# Fitting an antibody to a VOC family protein

An acidic helix lies beside loops that mix nonpolar side chains, basic residues and exposed backbone. A binder must fit both surfaces while compensating for the water it strips from their polar groups. This site belongs to a VOC family protein from Parasphingorhabdus, and the binder is an antibody Fv.

Target: MITGLHHVQLAMPEAGEEQAREFYSELLDIPERTKPATLQANGGCWFEKEQVRVHLGIERDFRPAKKAHPAFQASDFHNLMEKLKNAGYRIQSAEPVDHHSRFFVNDPFGNRIEFINAESEF

Starting Fv: VH: EVQLVQSGAEVKKPGASVKVSCKASGYISPGYDIHWVRQAPGQGLEWIGGINPKYGTTFYRRKFQGRVTMTADTSTSTVYMELSSLRSEDTAVYYCARQDSLTRKMEYWGQGTLVTVSS VL: DVQVTQSPSSLSASVGDRVTITCRSSESAQNLRGRNYLSWYLHKPGKAPQLLIYEASKRASGVPDRFSGSGSGTDFTLTISSLQPEDFATYYCQQNRYNRGTFGQGTKVEIK

A model of the two together, with the target as the first chain:
């Protein structure tokens, strides 16, 4: 039986690690975890905080998906939105889902990322 | 040698839009952005925003959000900056510059494009 | 938005003088791994800006040894050890941590 989502694998172009650290670790506050030694030669970065696990792998000929995306639940939702705006990211508004506000941002590589307010509007 | 060549000078009326091009030639390493910086008469350098031309991701200074659009045509190695709802304060020389994504240095600059906004 | 302030706004100096320009950023330019995203440029009228220093202290290719940068976090310094005739120009610092590229207001170095 499936019991949960273990992690999300995203892709990035070669030499994208510093941009990934900037977005996922510094702005989203998901600390980088050192990859197992057997996987370090492949490059890329792992970001993990409690149950949130986001892995950025290097993909030759990378192209971001236009529709496929992960969705993160966010506490302090409006502060996160302002933090991303101040860092130069374009906020893309969307209709609430089940009374939860949300927005989209493209990460540095063009991956579409959804943020859902953990607090219900009602 | 990396070179950035910009389109020629423009004269516009208030309320119009302007679209400036920046064509890159020479070897282009992976992981760079094209930034736009302007200088109005008697003023300092003002950063407008940038674009990763390969992936089309854009980032704009908050002051310009809503008025600026940056696009890229990878087949011609050209990026564009369009500024709308022009005002006399937008009169400036507009530069494009290539920023290395790893070091963030802006070593290569275009020659500049004078945009004049006058009634 | 990040605020970047230079001091002084202008100065007068003679050839051979030591010149020091400071730059203060309202937000740290230093990332979690200790790298400082702070650059210095030289700009003359009618010409494109010329990169002098990147990552706070690294000289760009072809930049003479008389130019040096120092500092970290929010406070940075550009030093010209012995001013030359071609160095009379306006100098800008730039903080470009994240998806930003904010310039200071500039420091004009004029001949005394």
């Amino acid at each position: 039986m499936i019991t949960g989502l273990h992690h999300v694998q995203l892709a990035m172009p070669e030499a994208g690690e510093e941009q990934a650290r900037e977005f996922y670790s510094e702005l989203l506050d998901i600390p980088e975890r050192t990859k197992p030694a057997t996987l370090q030669a492949n490059g890329g970065c792992w970001f993990e905080k409690e149950q949130v696990r986001v892995h950025l792998g290097i993909e030759r000929d990378f192209r971001p998906a236009k529709k496929a995306h992960p969705a993160f639940q966010a506490s302090d939702f409006h502060n996160l939105m302002e933090k991303l705006k101040n860092a130069g990211y374009r906020i893309q508004s969307a209709e609430p889902v089940d009374h939860h506000s949300r927005f989209f941002v493209n990460d540095p590589f063009g991956n579409r990322i959804e943020f859902i307010n953990a607090e219900s509007e009602f | 040698e990396v070179q950035l060549v910009q389109s020629g000078a423009e004269v516009k009326k208030p309320g119009a839009s302007v679209k400036v091009s920046c064509k890159a030639s020479g070897y282009i390493s992976p992981g760079y952005d094209i930034h736009w910086v302007r200088q109005a008469p008697g003023q300092g350098l003002e950063w407008i925003g940038g674009i990763n031309p390969k992936y089309g991701t854009t980032f704009y200074r908050r002051k310009f959000q809503g008025r600026v659009t940056m696009t890229a045509d990878t087949s011609t190695s050209t990026v564009y900056m369009e500024l709308s709802s022009l005002r006399s304060e937008d009169t400036a020389v507009y530069y494009c510059a290539r920023q290395d994504s790893l070091t963030r240095k802006m070593e290569y600059w275009g020659q500049g494009t004078l945009v004049t906004v006058s009634s | 938005d990040v605020q970047v302030t230079q001091s002084p706004s202008s100065l007068s100096a003679s050839v051979g003088d030591r010149v020091t320009i400071t730059c203060r950023s309202s937000e740290s330019a230093q990332n979690l791994r200790g790298r400082n995203y702070l650059s210095w440029y030289l700009h003359k009228p009618g010409k494109a800006p010329q990169l002098l220093i990147y990552e706070a202290s690294k000289r760009a290719s072809g930049v003479p040894d008389r130019f040096s940068g120092s500092g970290s976090g929010t406070d940075f310094t550009l030093t010209i050890s012995s001013l030359q005739p071609e160095d009379f120009a306006t100098y800008y610092c730039q903080q470009n941590r994240y998806n930003r590229g904010t310039f200071g207001q500039g420091t004009k170095v004029e001949i005394k």

Structures and binding outcomes alike are computed, not measured. HC and LC mark the binder's heavy and light chains, each numbered sequentially. Every variant is built from and compared with the incumbent, the best design so far.

## Lysine for HC Arg104, valine for LC Tyr37

HC Arg104 forms a salt bridge with target Glu22, while LC Tyr37 grazes target Glu18. Lysine and valine in their places are predicted to reduce binding. No reliable pose emerges. Lysine keeps the charge, so arginine's geometry or the lost ring may matter.

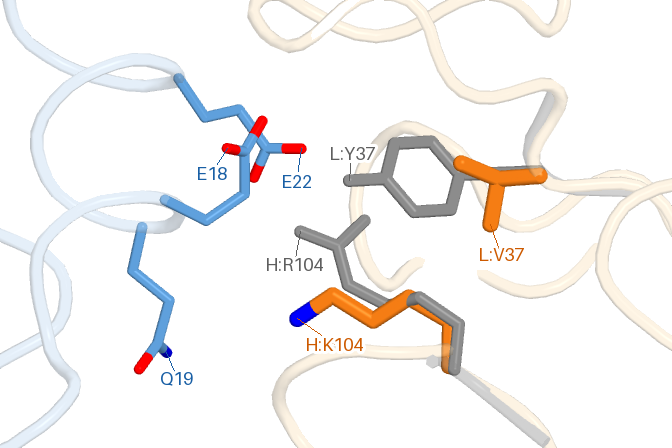
HC Lys104 and LC Val37 overlaid on the incumbent's pose near target Glu18 and Glu22, with old side chains gray, new ones orange and target residues blue. Throughout, dashed lines are the polar contacts of just the one model drawn; the text follows the consensus of the predictions, so the two can differ.

## Leucine for HC Tyr55, valine for HC Thr57

HC Tyr55 rests against target Pro13 and Phe62, and HC Thr57 hydrogen-bonds to the backbone of target Pro108. Given leucine and valine instead, the Fv is expected to bind more strongly, and becomes the incumbent. Leucine meets target Phe62 and Phe109, and valine meets Pro108 and Phe109. The pair probably suits this nonpolar patch, though neither earns separate credit.

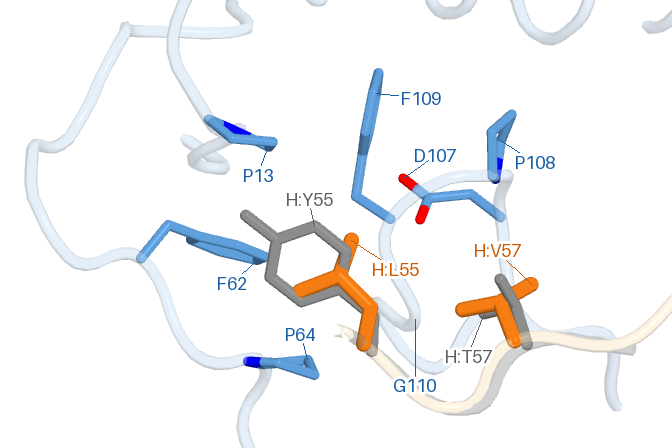
HC Leu55 and Val57 among target Pro13, Phe62, Pro108 and Phe109.

## Glutamate for HC Arg104

Glutamate in place of HC Arg104 reverses the charge paired with target Glu22. Predicted affinity falls sharply. The binder cannot be placed reliably, but repulsion from the acidic helix is a likely cause.

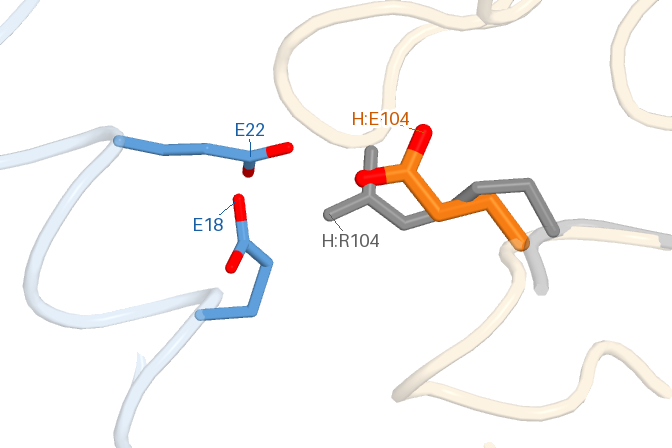
HC Glu104 overlaid on the incumbent's pose near target Glu18 and Glu22.

## Tyrosine for HC Lys54

HC Lys54 only brushes target Arg63. With tyrosine in its place, modelled recognition improves, and the replacement is kept. Tyrosine lies against target Arg63, bonds to it through its own backbone, and hydrogen-bonds to the backbone of target Phe62. HC Pro30 also gains contact with target Pro13. A neutral ring plausibly suits the arginine better than another positive charge.

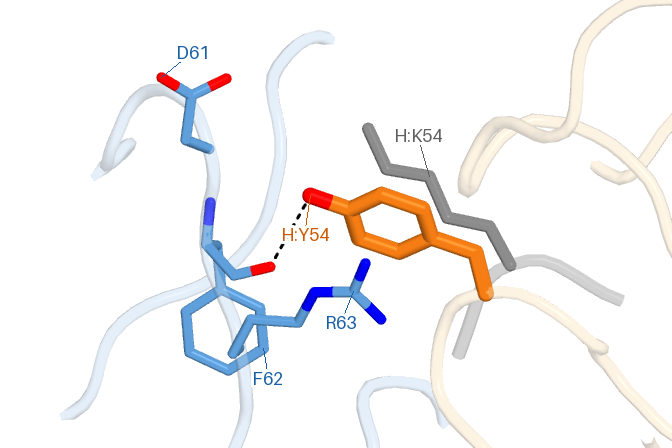
HC Tyr54 beside target Asp61, Phe62 and Arg63.

## Isoleucine for LC Arg33, serine for LC Arg100

LC Arg33 pairs with target Glu18 and leans on the like-charged Arg21, while LC Arg100 bonds to the backbone of target Asn86. For isoleucine and serine in their places, the prediction is greatly reduced binding. There is no dependable pose, and losing either arginine's polar contacts could be responsible.

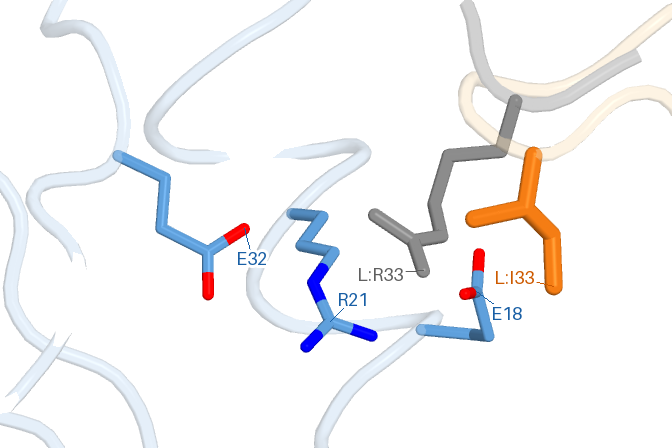
LC Ile33 overlaid on the incumbent's pose near target Glu18, Arg21 and Glu32.

## Tryptophan for HC Tyr54, phenylalanine for LC Arg35

HC Tyr54 engages target Phe62 and Arg63, whereas LC Arg35 skims target Glu18. With tryptophan and phenylalanine instead, the Fv is expected to bind far less strongly. Its placement is uncertain. Tryptophan's bulk and missing hydroxyl are suspects, but so is the lost LC charge.

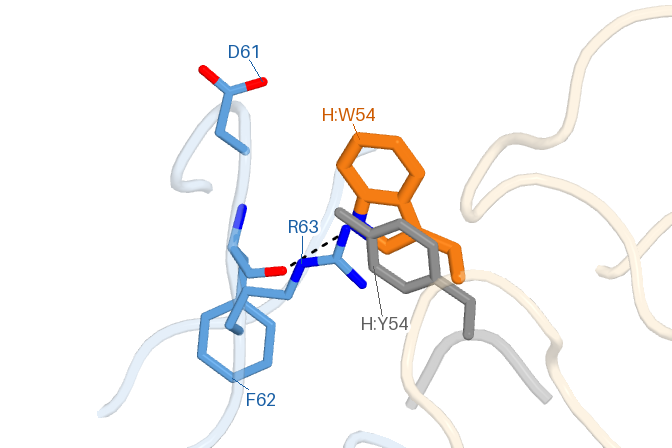
HC Trp54 with target Asp61, Phe62 and Arg63.

## Glutamate for HC Thr58

This variant puts glutamate in place of HC Thr58, which scarcely reaches target Arg90. Computed affinity rises, making it the incumbent. Glutamate only grazes target Gly88 and Arg90 in this model, so direct contacts do not explain the gain, although attraction to the arginine might.

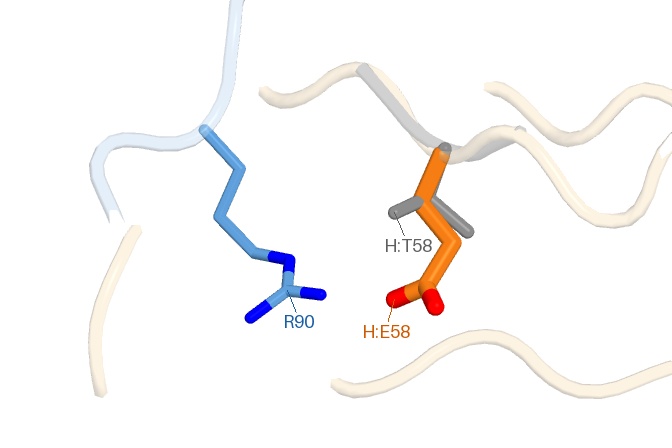
HC Glu58 near target Arg90.

## Phenylalanine for HC Val57, methionine for LC Tyr98

HC Val57 touches target Phe109. LC Tyr98 nestles against target Glu22, Leu27 and Ala87, its backbone bonding to Glu22. With phenylalanine and methionine in their places, predicted recognition is much poorer. Phenylalanine spans target Pro108 to Gly110. Methionine reaches target Glu26 but loses Ala87 and the backbone bond, and LC Leu32 loses its bond to Glu26. Either replacement could be disturbing the fit.

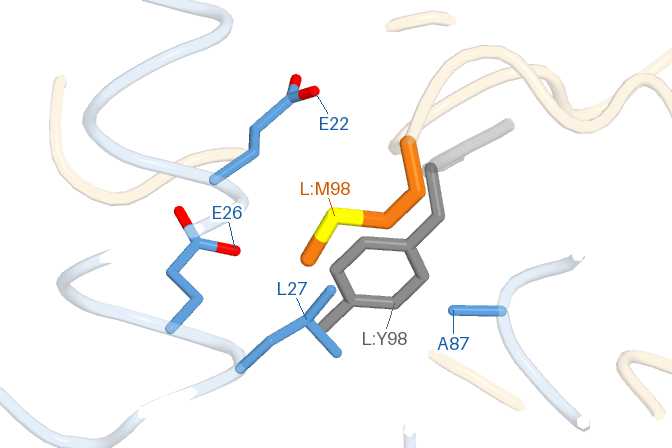
LC Met98 among target Glu22, Glu26, Leu27 and Ala87.

## Arginine for LC Leu32, proline for LC Asn99

LC Leu32 contacts target Glu26 through packing and a backbone hydrogen bond, while LC Asn99 bonds backbone to backbone with target Ala87. Arginine and proline in their places are predicted to enhance binding, and both carry forward. Arginine keeps the Glu26 contacts and bonds to the backbone of target Ser25. Proline rests on target Tyr89, and LC Arg100 takes over the Ala87 bond. Together these gains apparently outweigh hydrogen bonds lost at LC Asn31 and Tyr98.

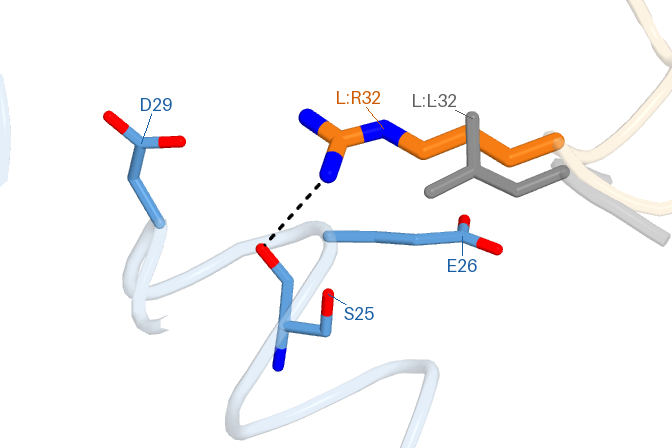
LC Arg32 beside target Ser25, Glu26 and Asp29.

## Glutamine for HC Leu55, threonine for LC Tyr98

HC Leu55 sits among target Pro13, Phe62 and Phe109, and LC Tyr98 covers target Glu22, Leu27 and Ala87. Given glutamine and threonine instead, the Fv is expected to bind much more weakly. No convincing pose results. Both replacements remove nonpolar surface, which may be the cost.

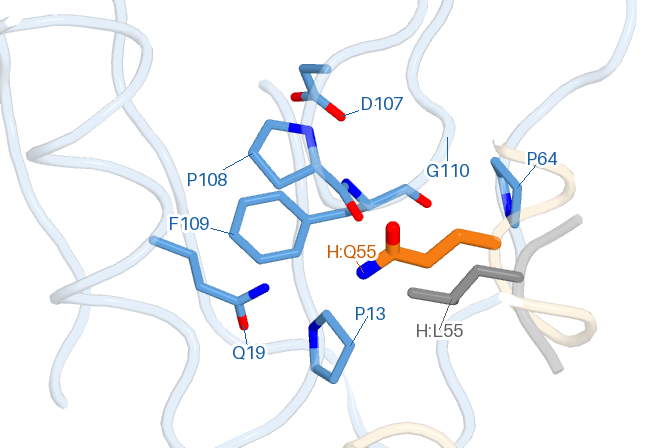
HC Gln55 overlaid on the incumbent's pose near target Pro13, Pro64 and Phe109.

## Histidine for HC Leu55, isoleucine for HC Ser101

Here histidine stands in place of HC Leu55 on that nonpolar patch, and isoleucine in place of HC Ser101, which brushes target Gln19. Modelled affinity falls. Isoleucine settles against Gln19, but histidine retains only target Phe109, suggesting that the lost packing outweighs the new contact.

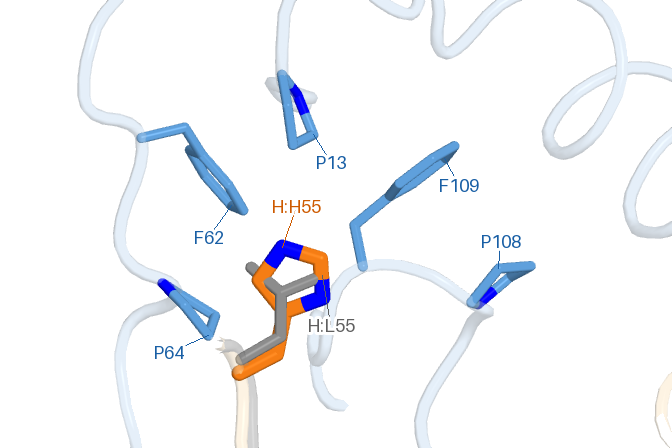
HC His55 with target Pro13, Phe62 and Phe109.

## Valine for HC Leu55, aspartate for LC Arg33

HC Leu55 occupies the same patch, and LC Arg33 now forms salt bridges with target Glu18 and Glu26. With valine and aspartate in their places, predicted recognition is poorer. Valine keeps target Phe109 but trades Pro13 and Phe62 for Pro64, while aspartate puts negative charge beside target Glu18. Shorter reach, repulsion or both may be responsible.

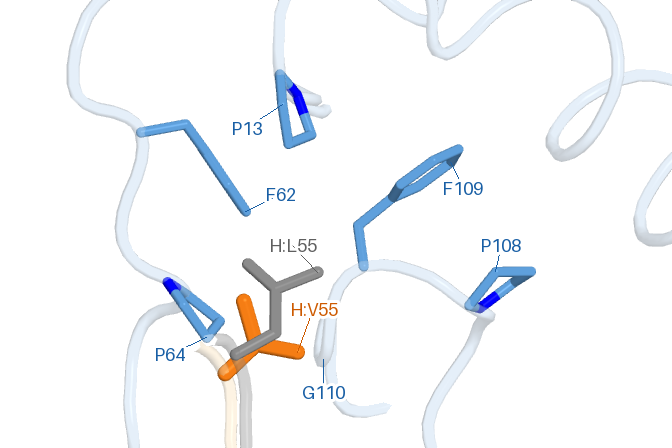
HC Val55 with target Pro13, Phe62, Pro64 and Phe109.

## Arginine for HC Ser101, tyrosine for HC Leu102

HC Ser101 and Leu102 make glancing contact with target Gln19 and Ala15, respectively. Arginine and tyrosine in their places do essentially nothing to predicted binding, so the incumbent stays. Tyrosine grazes Gln19, while the arginine residue hydrogen-bonds with target Gln19 and Pro108. Those bonds may merely repay the cost of displacing water.

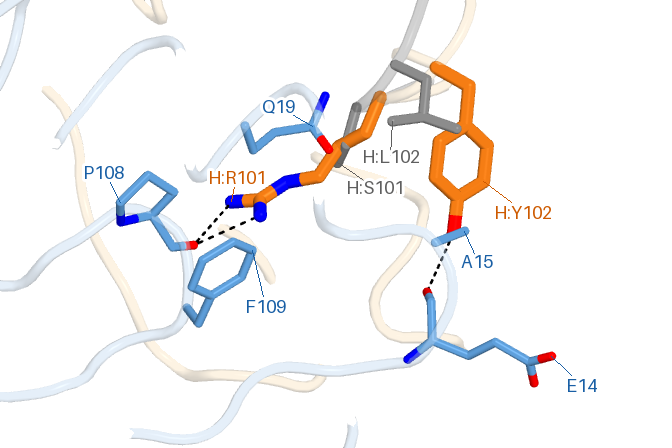
HC Arg101 and Tyr102 near target Ala15, Gln19 and Pro108.

## Asparagine for LC Arg32

LC Arg32 engages target Glu26 and the Ser25 backbone. With asparagine in its place, the Fv is expected to bind about as strongly, and arginine is retained. Asparagine preserves only the Glu26 contacts, so the Ser25 bond and the positive charge both look dispensable.

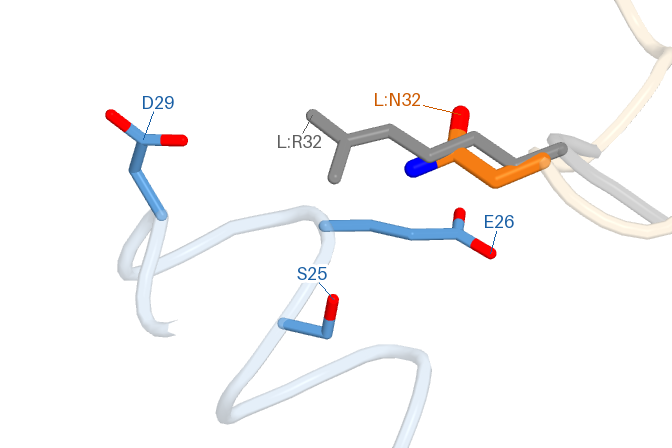
LC Asn32 beside target Ser25, Glu26 and Asp29.

## Asparagine for HC Ser101

With asparagine in place of HC Ser101, which skims target Gln19, computed affinity stays about level and the incumbent stands. Asparagine's contact is just as slight, consistent with a peripheral position.

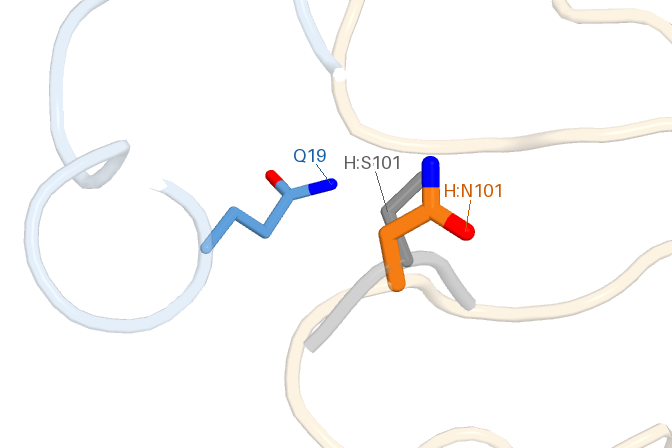
HC Asn101 near target Gln19.

## Arginine for HC Leu102, tyrosine for LC Arg35

HC Leu102 brushes target Ala15, and LC Arg35 hardly reaches target Glu18. With arginine and tyrosine in their places, predicted recognition roughly equals the incumbent's, and neither is kept. Arginine lies against Ala15, while tyrosine finds no steady partner. Tolerance of a ring here hints, without proof, that HC Trp54 caused the earlier setback.

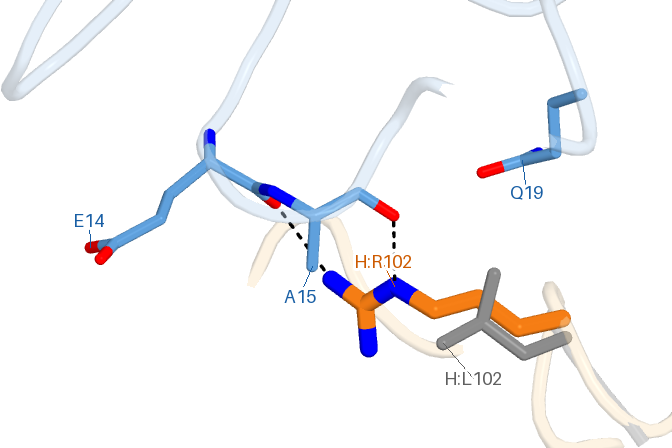
HC Arg102 near target Glu14, Ala15 and Gln19.

## The resulting design

The best design combines HC Tyr54, Leu55, Val57 and Glu58 with LC Arg32 and Pro99. It is predicted to bind far better than the start, through a confidently modelled interface.

Its sequence: VH: EVQLVQSGAEVKKPGASVKVSCKASGYISPGYDIHWVRQAPGQGLEWIGGINPYLGVEFYRRKFQGRVTMTADTSTSTVYMELSSLRSEDTAVYYCARQDSLTRKMEYWGQGTLVTVSS VL: DVQVTQSPSSLSASVGDRVTITCRSSESAQNRRGRNYLSWYLHKPGKAPQLLIYEASKRASGVPDRFSGSGSGTDFTLTISSLQPEDFATYYCQQNRYPRGTFGQGTKVEIK

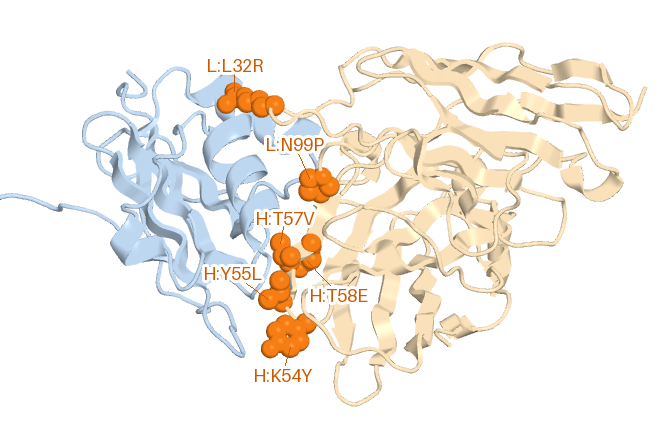
The whole complex, with the target pale blue, the binder pale orange and side chains that differ from the start as orange spheres.

## What this target wants

The predictions favor positive charge facing the acidic helix: HC Arg104 at target Glu22, LC Arg33 at Glu18 and Glu26, and the unvaried LC Arg97 at Glu26. Around target Pro13, Phe62 and Phe109 they favor aliphatic side chains, HC Leu55 together with Val57. Beside these, HC Tyr54 offers both a ring and hydrogen bonds.

Along target Ala87 to Arg90, the favored design supplies packing from LC Tyr98, LC Pro99 and HC Phe59, backbone bonds from LC Arg100 and HC Tyr60, and an acid, HC Glu58, which forms a salt bridge with Arg90 in the final model. HC positions 101 and 102 and LC position 32 appear more permissive.

The clearest thing to avoid is an acid at HC 104. On the less direct evidence of paired replacements, the predictions also disfavor removing LC Arg33 or Tyr98, polar or shorter side chains at HC 55, and extra bulk at HC 54 or 57.